# Side-chain requirements for an antibody against a Stenotrophomonas DUF1488 protein

The site on this DUF1488 domain-containing protein from Stenotrophomonas posed a problem of mixed chemistry. Its strands and neighbouring helices displayed hydrophobic side chains among charged ones, so an antibody Fv had to cover nonpolar surface while satisfying the polar groups beside it.

Target sequence: MTTYSAIHFNVSIETSGTDPFVARGFVHPQKSMEPLRQVFGEGATKAEAIAAARQMADLAASEMWLDPRYKRHID

Starting Fv: VH: EVQLVESGPSLVKPSQTLSLTCSVTGDSSKSSLWNWIRKFPGNKLEFMGYIFYADFIDYKPSLKSRISITRDTSKNQYFLQLNSVTAEDTATYYCARSLFRRSGFTFPFAYWGQGTSVTVSS VL: DIQMTQTTSSLSASLGDGITISCRASQDVFKNLNWYQQKPDGTVKLLIYYASKLQSGVPSRFSGSGSGTDYSLTISNLEQEDIATYFCQQSFIWPYTFGGGTKLEIK

This is the structural model for those sequences.
């Protein structure tokens, strides 16, 4: 499982499968562990699946950051 | 061409477990989400949960304590179990495939089965 | 959960007319909004995804628009086969949720 921060959101990514490798990511506010968005990726390798899901998670965090509702969990 | 067919009992008694099967023919299921949706009397739709390739699973939180979605890869079948049913679980149940691209976060329910009607009654 | 509202539960129109069905989300869904058609026989079909993208095999008289919290499905040149109930659905925040549906009748 891969974890990192995108803006003010935590991201966790899990991988599974082998043909293709698939990844599922969760994006949630840093003060809340409840997942708000799910993202998915696939690839010929585990790294490619993670990279595809990570691209989607970064986009999702950018969209959520534009909404004042999600910003209230930062302060 | 993908075809989905729901099957199972049409009548279930209260407190029992509702068990349904989604049989899939056609295209590969590996890079797809396989969803369960139900339509109540009065035409309200409820998304229940999904299974994604290699057993990534999630459920609507309000159902989480009594729902199970599983699969049998050898038969290309997907299963729904709903425990402790009441009359409020009377609905038409659908399985649906979400098309998966290389990546994404918007997965509409692109292909639906025809649905199977389930009544929960004594 | 995000609440999806279709304030019009039923509407009636004539063959050849155009109609617009509205859908409002309780928060911005950033165009993660889909439309489905349920025919009277119970069959369900995806029409529009990502607010405005037409699903393969769906006639071009169907179109979607909107952003933020407000979305619309437009059907032009109504045909008899368009008798159905239309549902919007958000796929932005888990769990995904549907609108209450709008039943279209041809008079």
């Amino acid at each position: 499982m891969t974890t990192y921060s995108a803006i003010h959101f935590n991201v966790s990514i899990e991988t599974s499968g082998t043909d293709p490798f698939v990844a599922r990511g969760f994006v949630h506010p840093q003060k809340s562990m409840e997942p708000l968005r799910q993202v998915f990726g696939e690839g010929a390798t585990k790294a490619e699946a993670i990279a595809a899901a990570r691209q989607m998670a970064d986009l999702a965090a950018s969209e959520m950051w534009l909404d004042p509702r999600y910003k209230r969990h930062i302060d | 061409e993908v075809q989905l067919v729901e099957s199972g009992p049409s009548l279930v008694k209260p407190s029992q477990t509702l068990s349904l099967t989604c049989s899939v023919t056609g295209d590969s299921s590996k890079s797809s989400l396989w969803n369960w949706i139900r339509k109540f009397p009065g035409n309200k739709l409820e998304f229940m949960g999904y299974i994604f390739y290699a057993d990534f699973i999630d459920y609507k939180p309000s159902l989480k304590s009594r729902i199970s979605i599983t699969r049998d890869t050898s038969k290309n079948q997907y299963f729904l179990q709903l425990n402790s049913v009441t009359a409020e679980d009377t609905a038409t149940y659908y399985c649906a495939r979400s098309l998966f691209r290389r990546s994404g976060f918007t997965f509409p329910f692109a292909y639906w089965g025809q649905g199977t009607s389930v009544t929960v009654s004594s | 959960d995000i609440q999806m509202t279709q304030t019009t539960s039923s509407l009636s129109a004539s063959l050849g007319d155009g109609i617009t069905i509205s859908c409002r989300a309780s928060q911005d869904v950033f165009k993660n909004l889909n439309w489905y058609q349920q025919k009277p026989d119970g069959t369900v079909k995806l029409l529009i995804y990502y607010a405005s993208k037409l699903q393969s095999g769906v006639p071009s008289r169907f179109s979607g628009s909107g952003s933020g919290t407000d979305y619309s499905l437009t059907i032009s040149n109504l045909e008899q086969e368009d008798i159905a109930t239309y549902f919007c659905q958000q796929s932005f925040i888990w769990p995904y949720t549907f609108g209450g549906g709008t039943k279209l009748e041809i008079k």

Structures and effects on binding were all computed, not measured. Numbering is sequential along each chain; antibody residues are labelled heavy or light, and unlabelled residues belong to the target. Each mutant was built on and compared with the template, the best design at that point.

In the starting model, the heavy chain lay mainly over the strands bearing Val22, Arg24 and Phe40. The light chain met Leu36 to Gln38 and the region around Leu66.

## Heavy R102Q + light F30P

Heavy R102Q + light F30P was predicted to be harmless, and the template was unchanged. Heavy Arg102 had made a backbone hydrogen bond with Glu42, whereas glutamine held no lasting contact. Light Phe30 had rested against Leu66, whereas proline only grazed Glu63. New contacts from light Asn32 to Glu63 and light Phe92 to Met64 may have compensated.

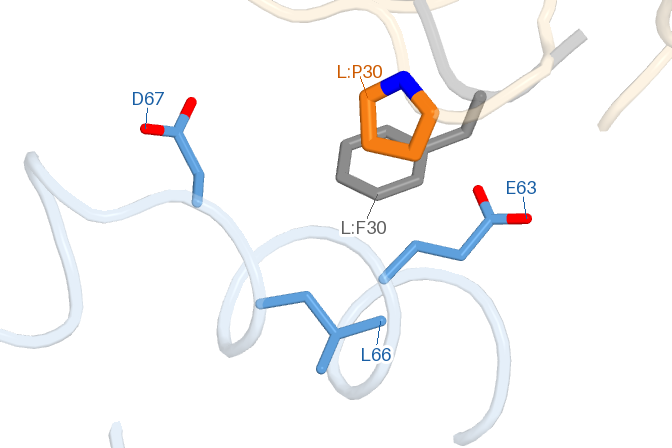
Light F30P near Glu63, Leu66 and Asp67, with the old side chain gray, the new one orange and target residues blue. In every panel, a dashed line is a polar contact in that particular model; the text goes by what most predictions agree on, which may be fewer bonds.

## Light F92E

Light F92E produced a large predicted loss and was discarded. This CDR-L3 phenylalanine had lain against Arg37 and hydrogen-bonded to it through the backbone. Glutamate instead formed a salt bridge with Arg37 and a hydrogen bond to Tyr70, but light Ile93 and light Trp94 lost their packing with Leu36 and Gln38, respectively. Charge pairing apparently could not replace a ring that helped seat the loop.

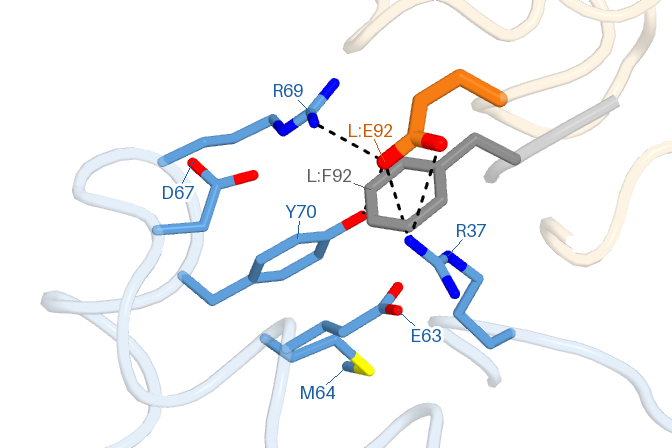
Light F92E with Arg37, Glu63, Met64 and Tyr70.

## Heavy D58N

Heavy D58N was expected to leave affinity about the same and was not retained. Aspartate and asparagine both hydrogen-bonded to Gln38 from CDR-H2, suggesting that the negative charge was dispensable.

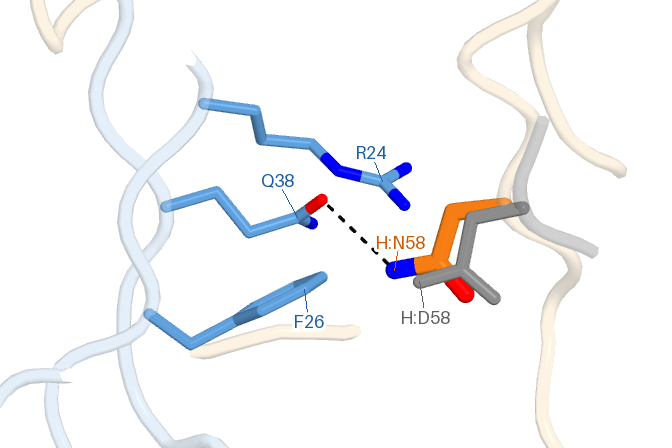
Heavy D58N beside Arg24, Phe26 and Gln38.

## Heavy S103L

Heavy S103L matched the template in silico and did not replace it. The CDR-H3 serine had touched Ala52 and Met56, while the larger leucine found no stable partner. Light Asn32 gained a hydrogen bond to Glu63. The serine's contacts seemed expendable, and added hydrophobic bulk offered no evident benefit.

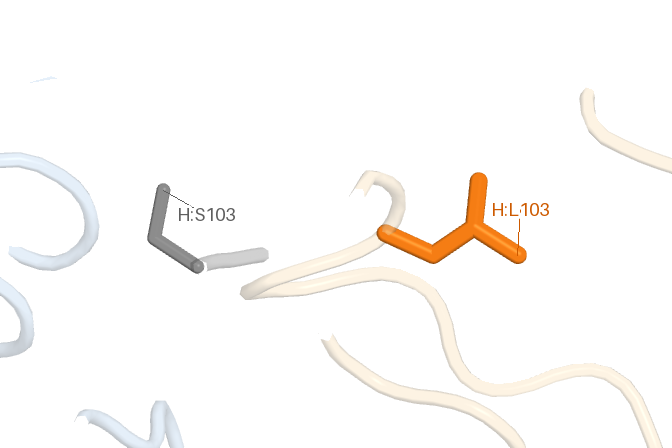
Heavy S103L, with the old binder superposed on the new pose and no target residue near enough to draw.

## Heavy Y53Q

Heavy Y53Q was predicted to be neutral and was set aside. The CDR-H2 tyrosine had covered Gly17 and Val22, and glutamine kept only the Val22 contact. In this template, the aromatic ring appeared to add little.

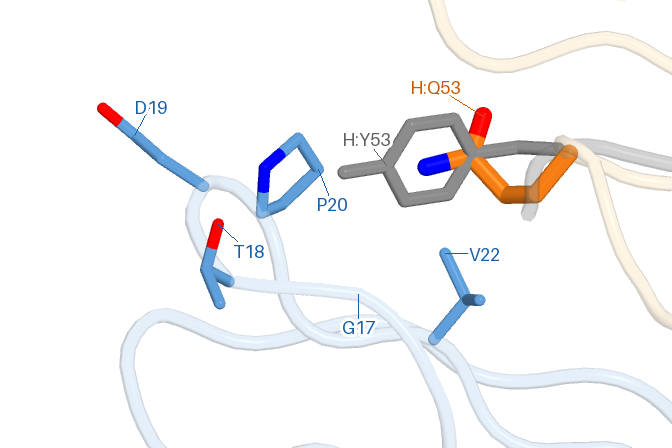
Heavy Y53Q beside Val22 and the loop from Gly17 to Pro20.

## Heavy F52Y

Heavy F52Y brought no clear predicted change, so the template stood. Both rings lay against Val22 and Phe40 from CDR-H2, which probably explains why the hydroxyl was tolerated. Additional contacts from light Asn32 to Glu63 and light Phe92 to Met64 yielded no net advantage.

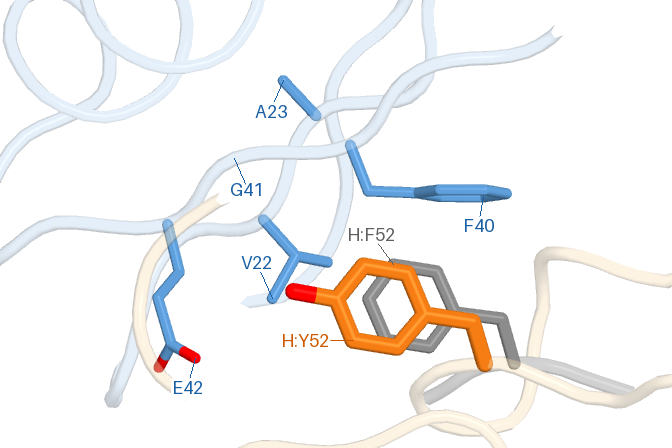
Heavy F52Y with Val22, Phe40 and Glu42.

## Heavy F56T

The heavy F56T mutant was expected to be a much weaker binder and was rejected. The CDR-H2 phenylalanine had spanned Glu14 to Ser16 and Val22 to Arg24. With threonine, the complex could not be modelled reliably, leaving its contacts unknown. A small polar side chain presumably could not cover the neighbouring strands as the broad ring had.

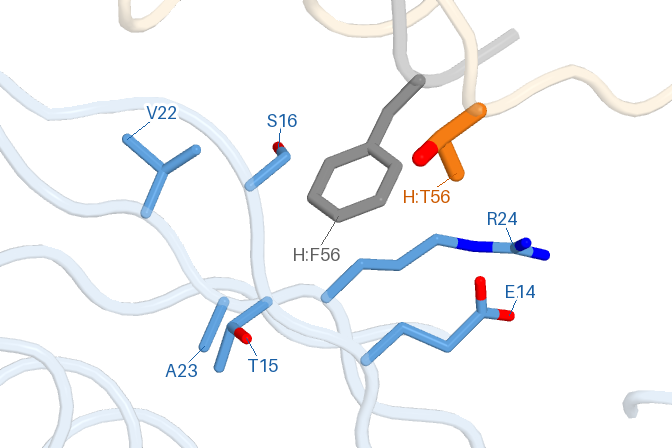
Heavy F56T with Glu14 to Ser16 and Val22 to Arg24.

## Heavy F100I + F105N

Heavy F100I + F105N gave a predicted gain, and this CDR-H3 mutant became the template. Heavy Ile100 preserved the former ring's contacts with Phe40, Gly41 and Glu42. Heavy Phe105 had lain among Arg37, Val39, Met56 and Leu59; asparagine stayed against Met56 and hydrogen-bonded to its backbone.

Elsewhere, heavy Phe107 reached Val39, heavy Ser31 settled against Glu42, and light Asn32 hydrogen-bonded to Glu63. Smaller side chains may have let the loop fit more closely, with the amide satisfying a backbone group, but neither mutation could be credited alone.

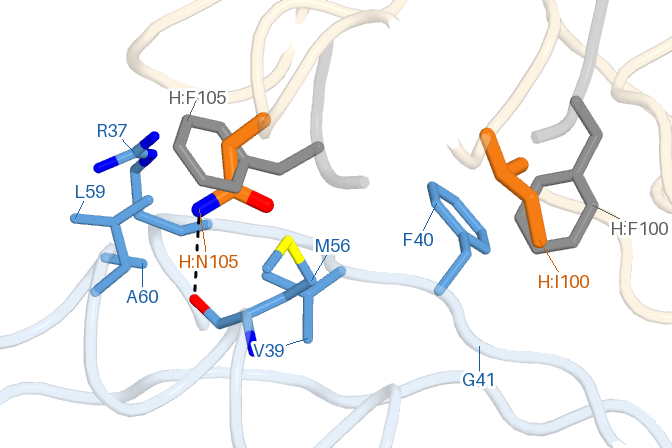
Heavy F100I + F105N with Arg37, Val39, Phe40, Gly41, Met56 and Leu59.

## Heavy F52R + R101K

Heavy F52R + R101K was predicted to be very harmful and was dropped. Heavy Arg52 still contacted Val22 and Phe40, and neither residue at heavy position 101 engaged the target consistently. The recently acquired contacts of heavy Ser31, heavy Phe107 and light Asn32 disappeared, although others formed with Val39 and Tyr70. Placing a charge against nonpolar side chains was a plausible cost, but the mutations were not separated.

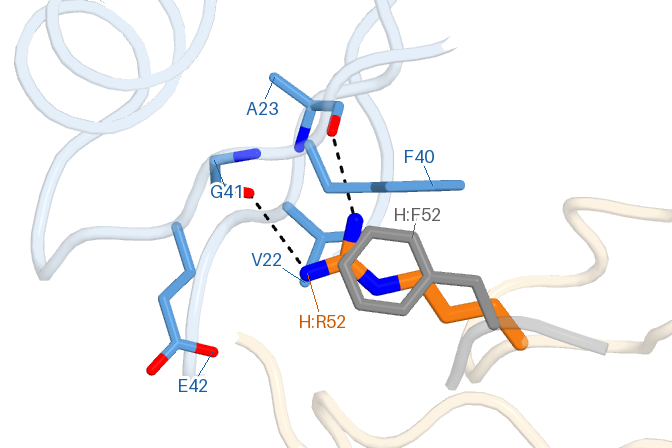
Heavy F52R with Val22, Phe40 and Glu42.

## Heavy R101K + light I93M

Heavy R101K + light I93M underperformed in silico and was not kept. The CDR-H3 lysine brushed Met56, where arginine had made no persistent contact. In CDR-L3, isoleucine had touched Leu36 and Arg37, while methionine touched Leu36 and Tyr70. These modest shifts did not clearly explain the loss or assign it to either mutation.

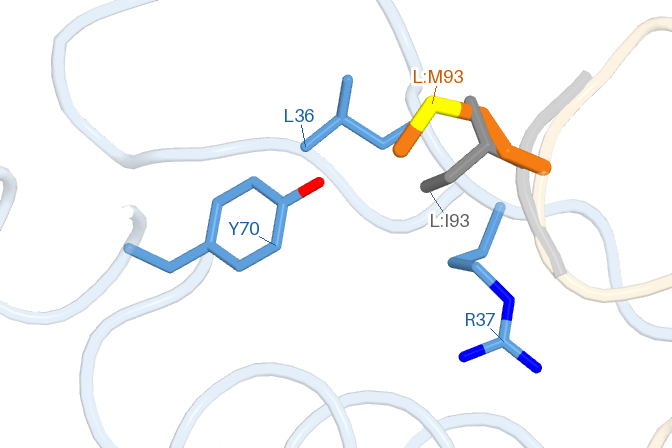
Light I93M among Leu36, Arg37 and Tyr70.

## Light F30R

Light F30R was expected to reduce affinity, leaving the template in place. The CDR-L1 phenylalanine had rested on Leu66 and Asp67. Arginine lay against Glu63 and Leu66 but formed no salt bridge, so its charge may have been poorly compensated. Heavy Asn105 gained a backbone hydrogen bond to Arg37, while heavy Phe107 lost Val39.

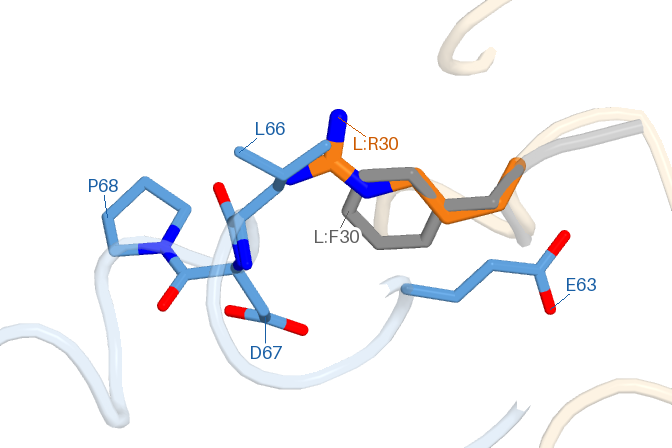
Light F30R near Glu63, Leu66, Asp67 and Pro68.

## Heavy A54E + light S91Q

Heavy A54E + light S91Q led to a predicted loss and was discarded. Heavy position 54, in CDR-H2, had no stable contact before or after, and light position 91, in CDR-L3, only skimmed Arg37 in both models. New hydrogen bonds joined light Asn32 to Arg37 and light Tyr96 to the Gln38 backbone. However, heavy Asn105 lost its bond to Met56, heavy Phe107 left Val39, and light Ile93 left Arg37. The effect was probably indirect and could have come from either mutation.

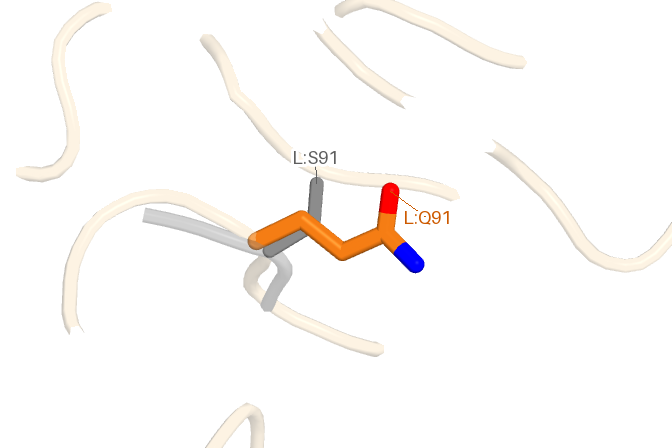
Light S91Q, with no target residue within drawing range.

## Heavy Y50V

Heavy Y50V was expected to reduce affinity sharply and was rejected. This CDR-H2 tyrosine had hydrogen-bonded to Arg24 and Gln38 while lying against Gln38 and Phe40. The valine mutant yielded no trustworthy binding arrangement. Valine lacks both the ring and the hydroxyl, and either could have mattered where polar and aromatic target residues met.

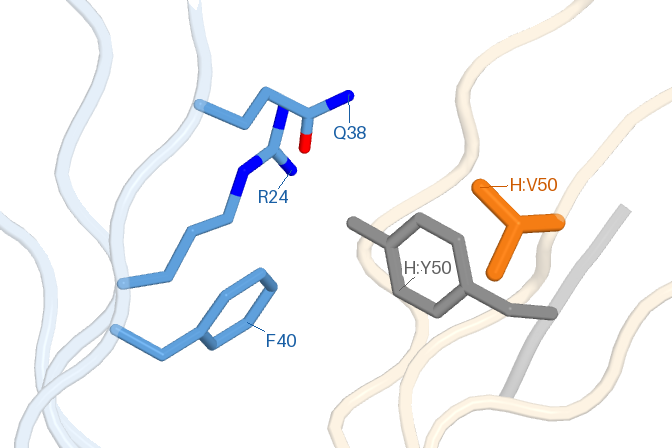
Heavy Y50V with Arg24, Gln38 and Phe40.

## Light F92Y

Light F92Y was predicted to be harmless but was not carried forward. Tyrosine kept the backbone hydrogen bond to Arg37 and the packing with Arg37 and Met64, exchanging a Glu63 contact for a hydrogen bond to Asp67. Together with the glutamate result, this suggested that the ring mattered more than an extra polar interaction.

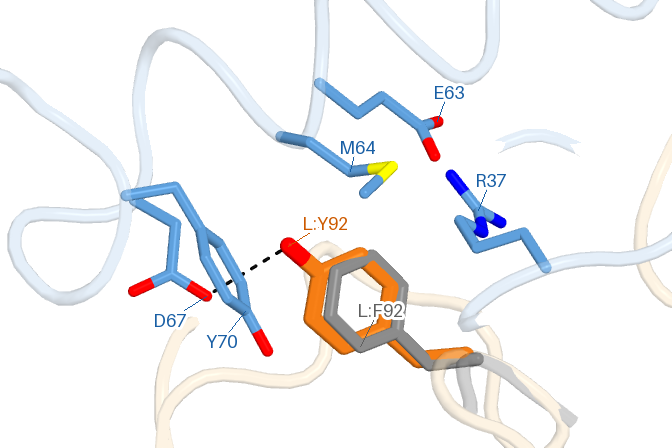
Light F92Y with Arg37, Glu63, Met64 and Asp67.

## Heavy L33F

The heavy L33F mutant was expected to be a stronger binder and became the template. Both leucine and phenylalanine contacted Phe40 from CDR-H1, but the aromatic side chain may have complemented it better. Heavy Tyr53 also gained packing with Pro20 and hydrogen bonds to the Asp19 and Pro20 backbones. These changes apparently outweighed the lost packing of heavy Ser31 with Glu42 and heavy Tyr50 with Gln38, and the lost bond from heavy Asn105 to Met56.

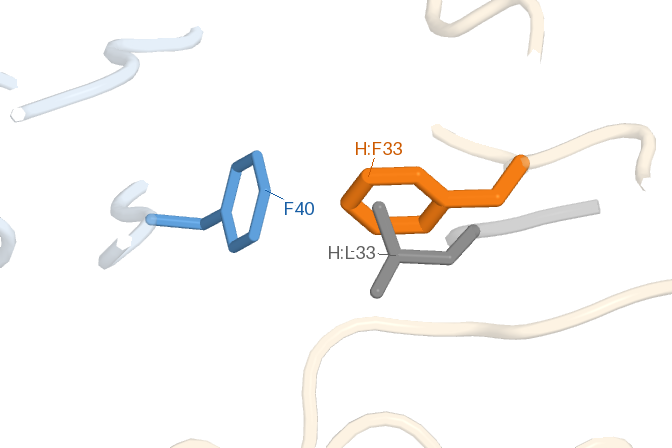
Heavy L33F beside Phe40.

## Heavy Y53L + light I93L

Heavy Y53L + light I93L underperformed greatly in silico and was dropped. Heavy Leu53 touched Ser16 and Val22, giving up tyrosine's packing with Gly17 and Pro20 and its bonds to the target backbone. Light position 93 moved from Pro35 and Tyr70 to Leu36 and Arg37. Among other shifts, heavy Phe52 lost Phe40. The neutral result for heavy Y53Q predated those backbone bonds, so tyrosine may have grown more important, although leucine at either position could itself have been unsuitable.

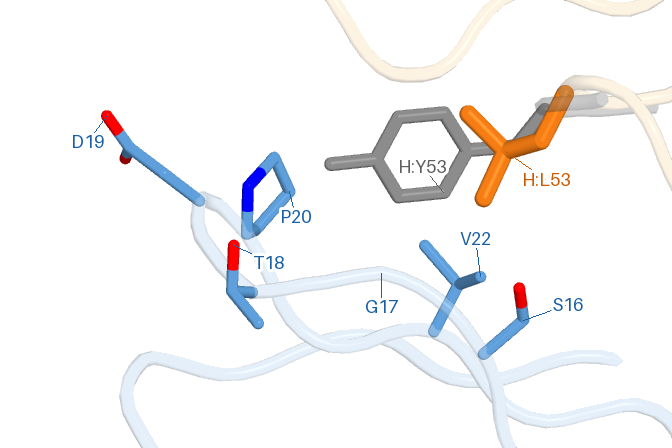
Heavy Y53L with Ser16, Gly17, Asp19, Pro20 and Val22.

## Light F30R

On the current template, light F30R caused a large predicted loss and was again rejected. Phenylalanine now contacted Glu63 and Tyr70, whereas arginine kept only Glu63, still without a salt bridge. Backbone hydrogen bonds from light Ser26 to Arg69 and light Asp28 to Tyr70 vanished, as did the bond from heavy Asn105 to the Phe40 backbone. The ring may have helped position CDR-L1 in this template, which would account for the greater penalty.

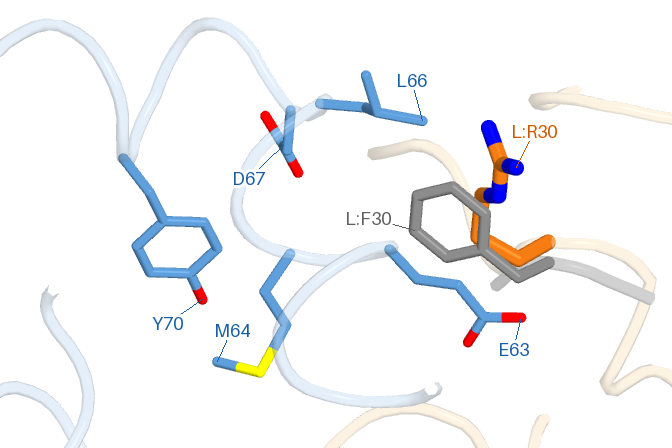
Light F30R with Glu63, Leu66, Asp67 and Tyr70.

## Heavy F52M + N105M

Heavy F52M + N105M was predicted to be strongly harmful and was not kept. Heavy Met52 retained Val22 but lost Phe40. Heavy Asn105 had contacted Val39, Phe40 and Met56 and hydrogen-bonded to the Phe40 backbone; methionine lay instead against Arg37, Leu59 and Ala60. Light Asn32 and light Ser91 lost their bonds to Arg37, although new contacts appeared at Thr18 and Leu36. Poorer engagement of Phe40 and disturbance around Arg37 were plausible causes, with each mutation's share unresolved.

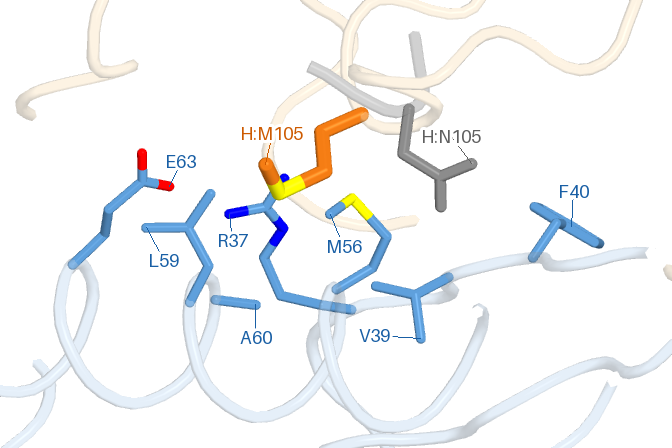
Heavy N105M among Arg37, Val39, Phe40, Met56, Leu59 and Ala60.

## Final design

The best design carried heavy L33F + F100I + F105N with an unchanged light chain. It was expected to be a much stronger binder than the starting Fv, and its interface was modelled with confidence.

Final Fv: VH: EVQLVESGPSLVKPSQTLSLTCSVTGDSSKSSFWNWIRKFPGNKLEFMGYIFYADFIDYKPSLKSRISITRDTSKNQYFLQLNSVTAEDTATYYCARSLIRRSGNTFPFAYWGQGTSVTVSS VL: DIQMTQTTSSLSASLGDGITISCRASQDVFKNLNWYQQKPDGTVKLLIYYASKLQSGVPSRFSGSGSGTDYSLTISNLEQEDIATYFCQQSFIWPYTFGGGTKLEIK

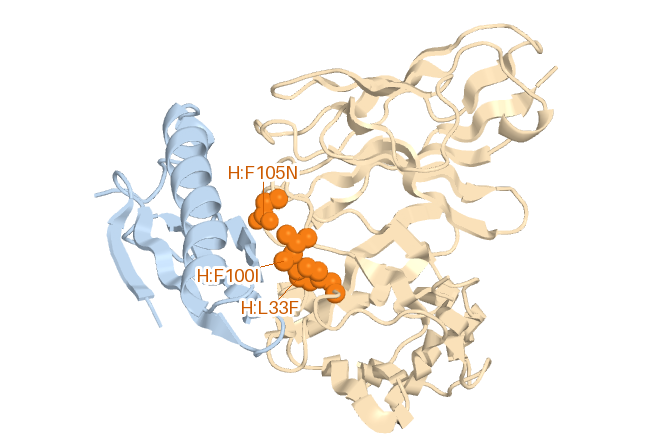
The final complex, with the target pale blue, the binder pale orange and side chains that differ from the start as orange spheres.

## What the predictions favored

The predictions favored a largely aromatic enclosure around Phe40, formed by heavy Phe33, Tyr50, Phe52, Ile100 and Phe107. The clearest individual requirements were heavy Tyr50, which also bonded to Arg24 and Gln38, heavy Phe56 across the adjacent strands, and a ring at light position 92 against Arg37. Either phenylalanine or tyrosine served at heavy position 52 and light position 92.

In CDR-H3, heavy Ile100 and heavy Asn105 were favored as a pair, combining hydrophobic coverage with a small amide able to bond to the target backbone. Heavy positions 58, 102 and 103 tolerated the replacements tried on the starting design.

The predictions argued against small side chains at heavy positions 50 and 56, glutamate at light position 92, and arginine at light position 30, although the latter position accepted proline in a double mutant. Nonaromatic residues at heavy position 52, leucine at heavy position 53 and replacements for light Ile93 were suspect only from paired mutations. Overall, the models favored keeping interface rings over replacing them with charges, even when an opposite charge lay close by on the target.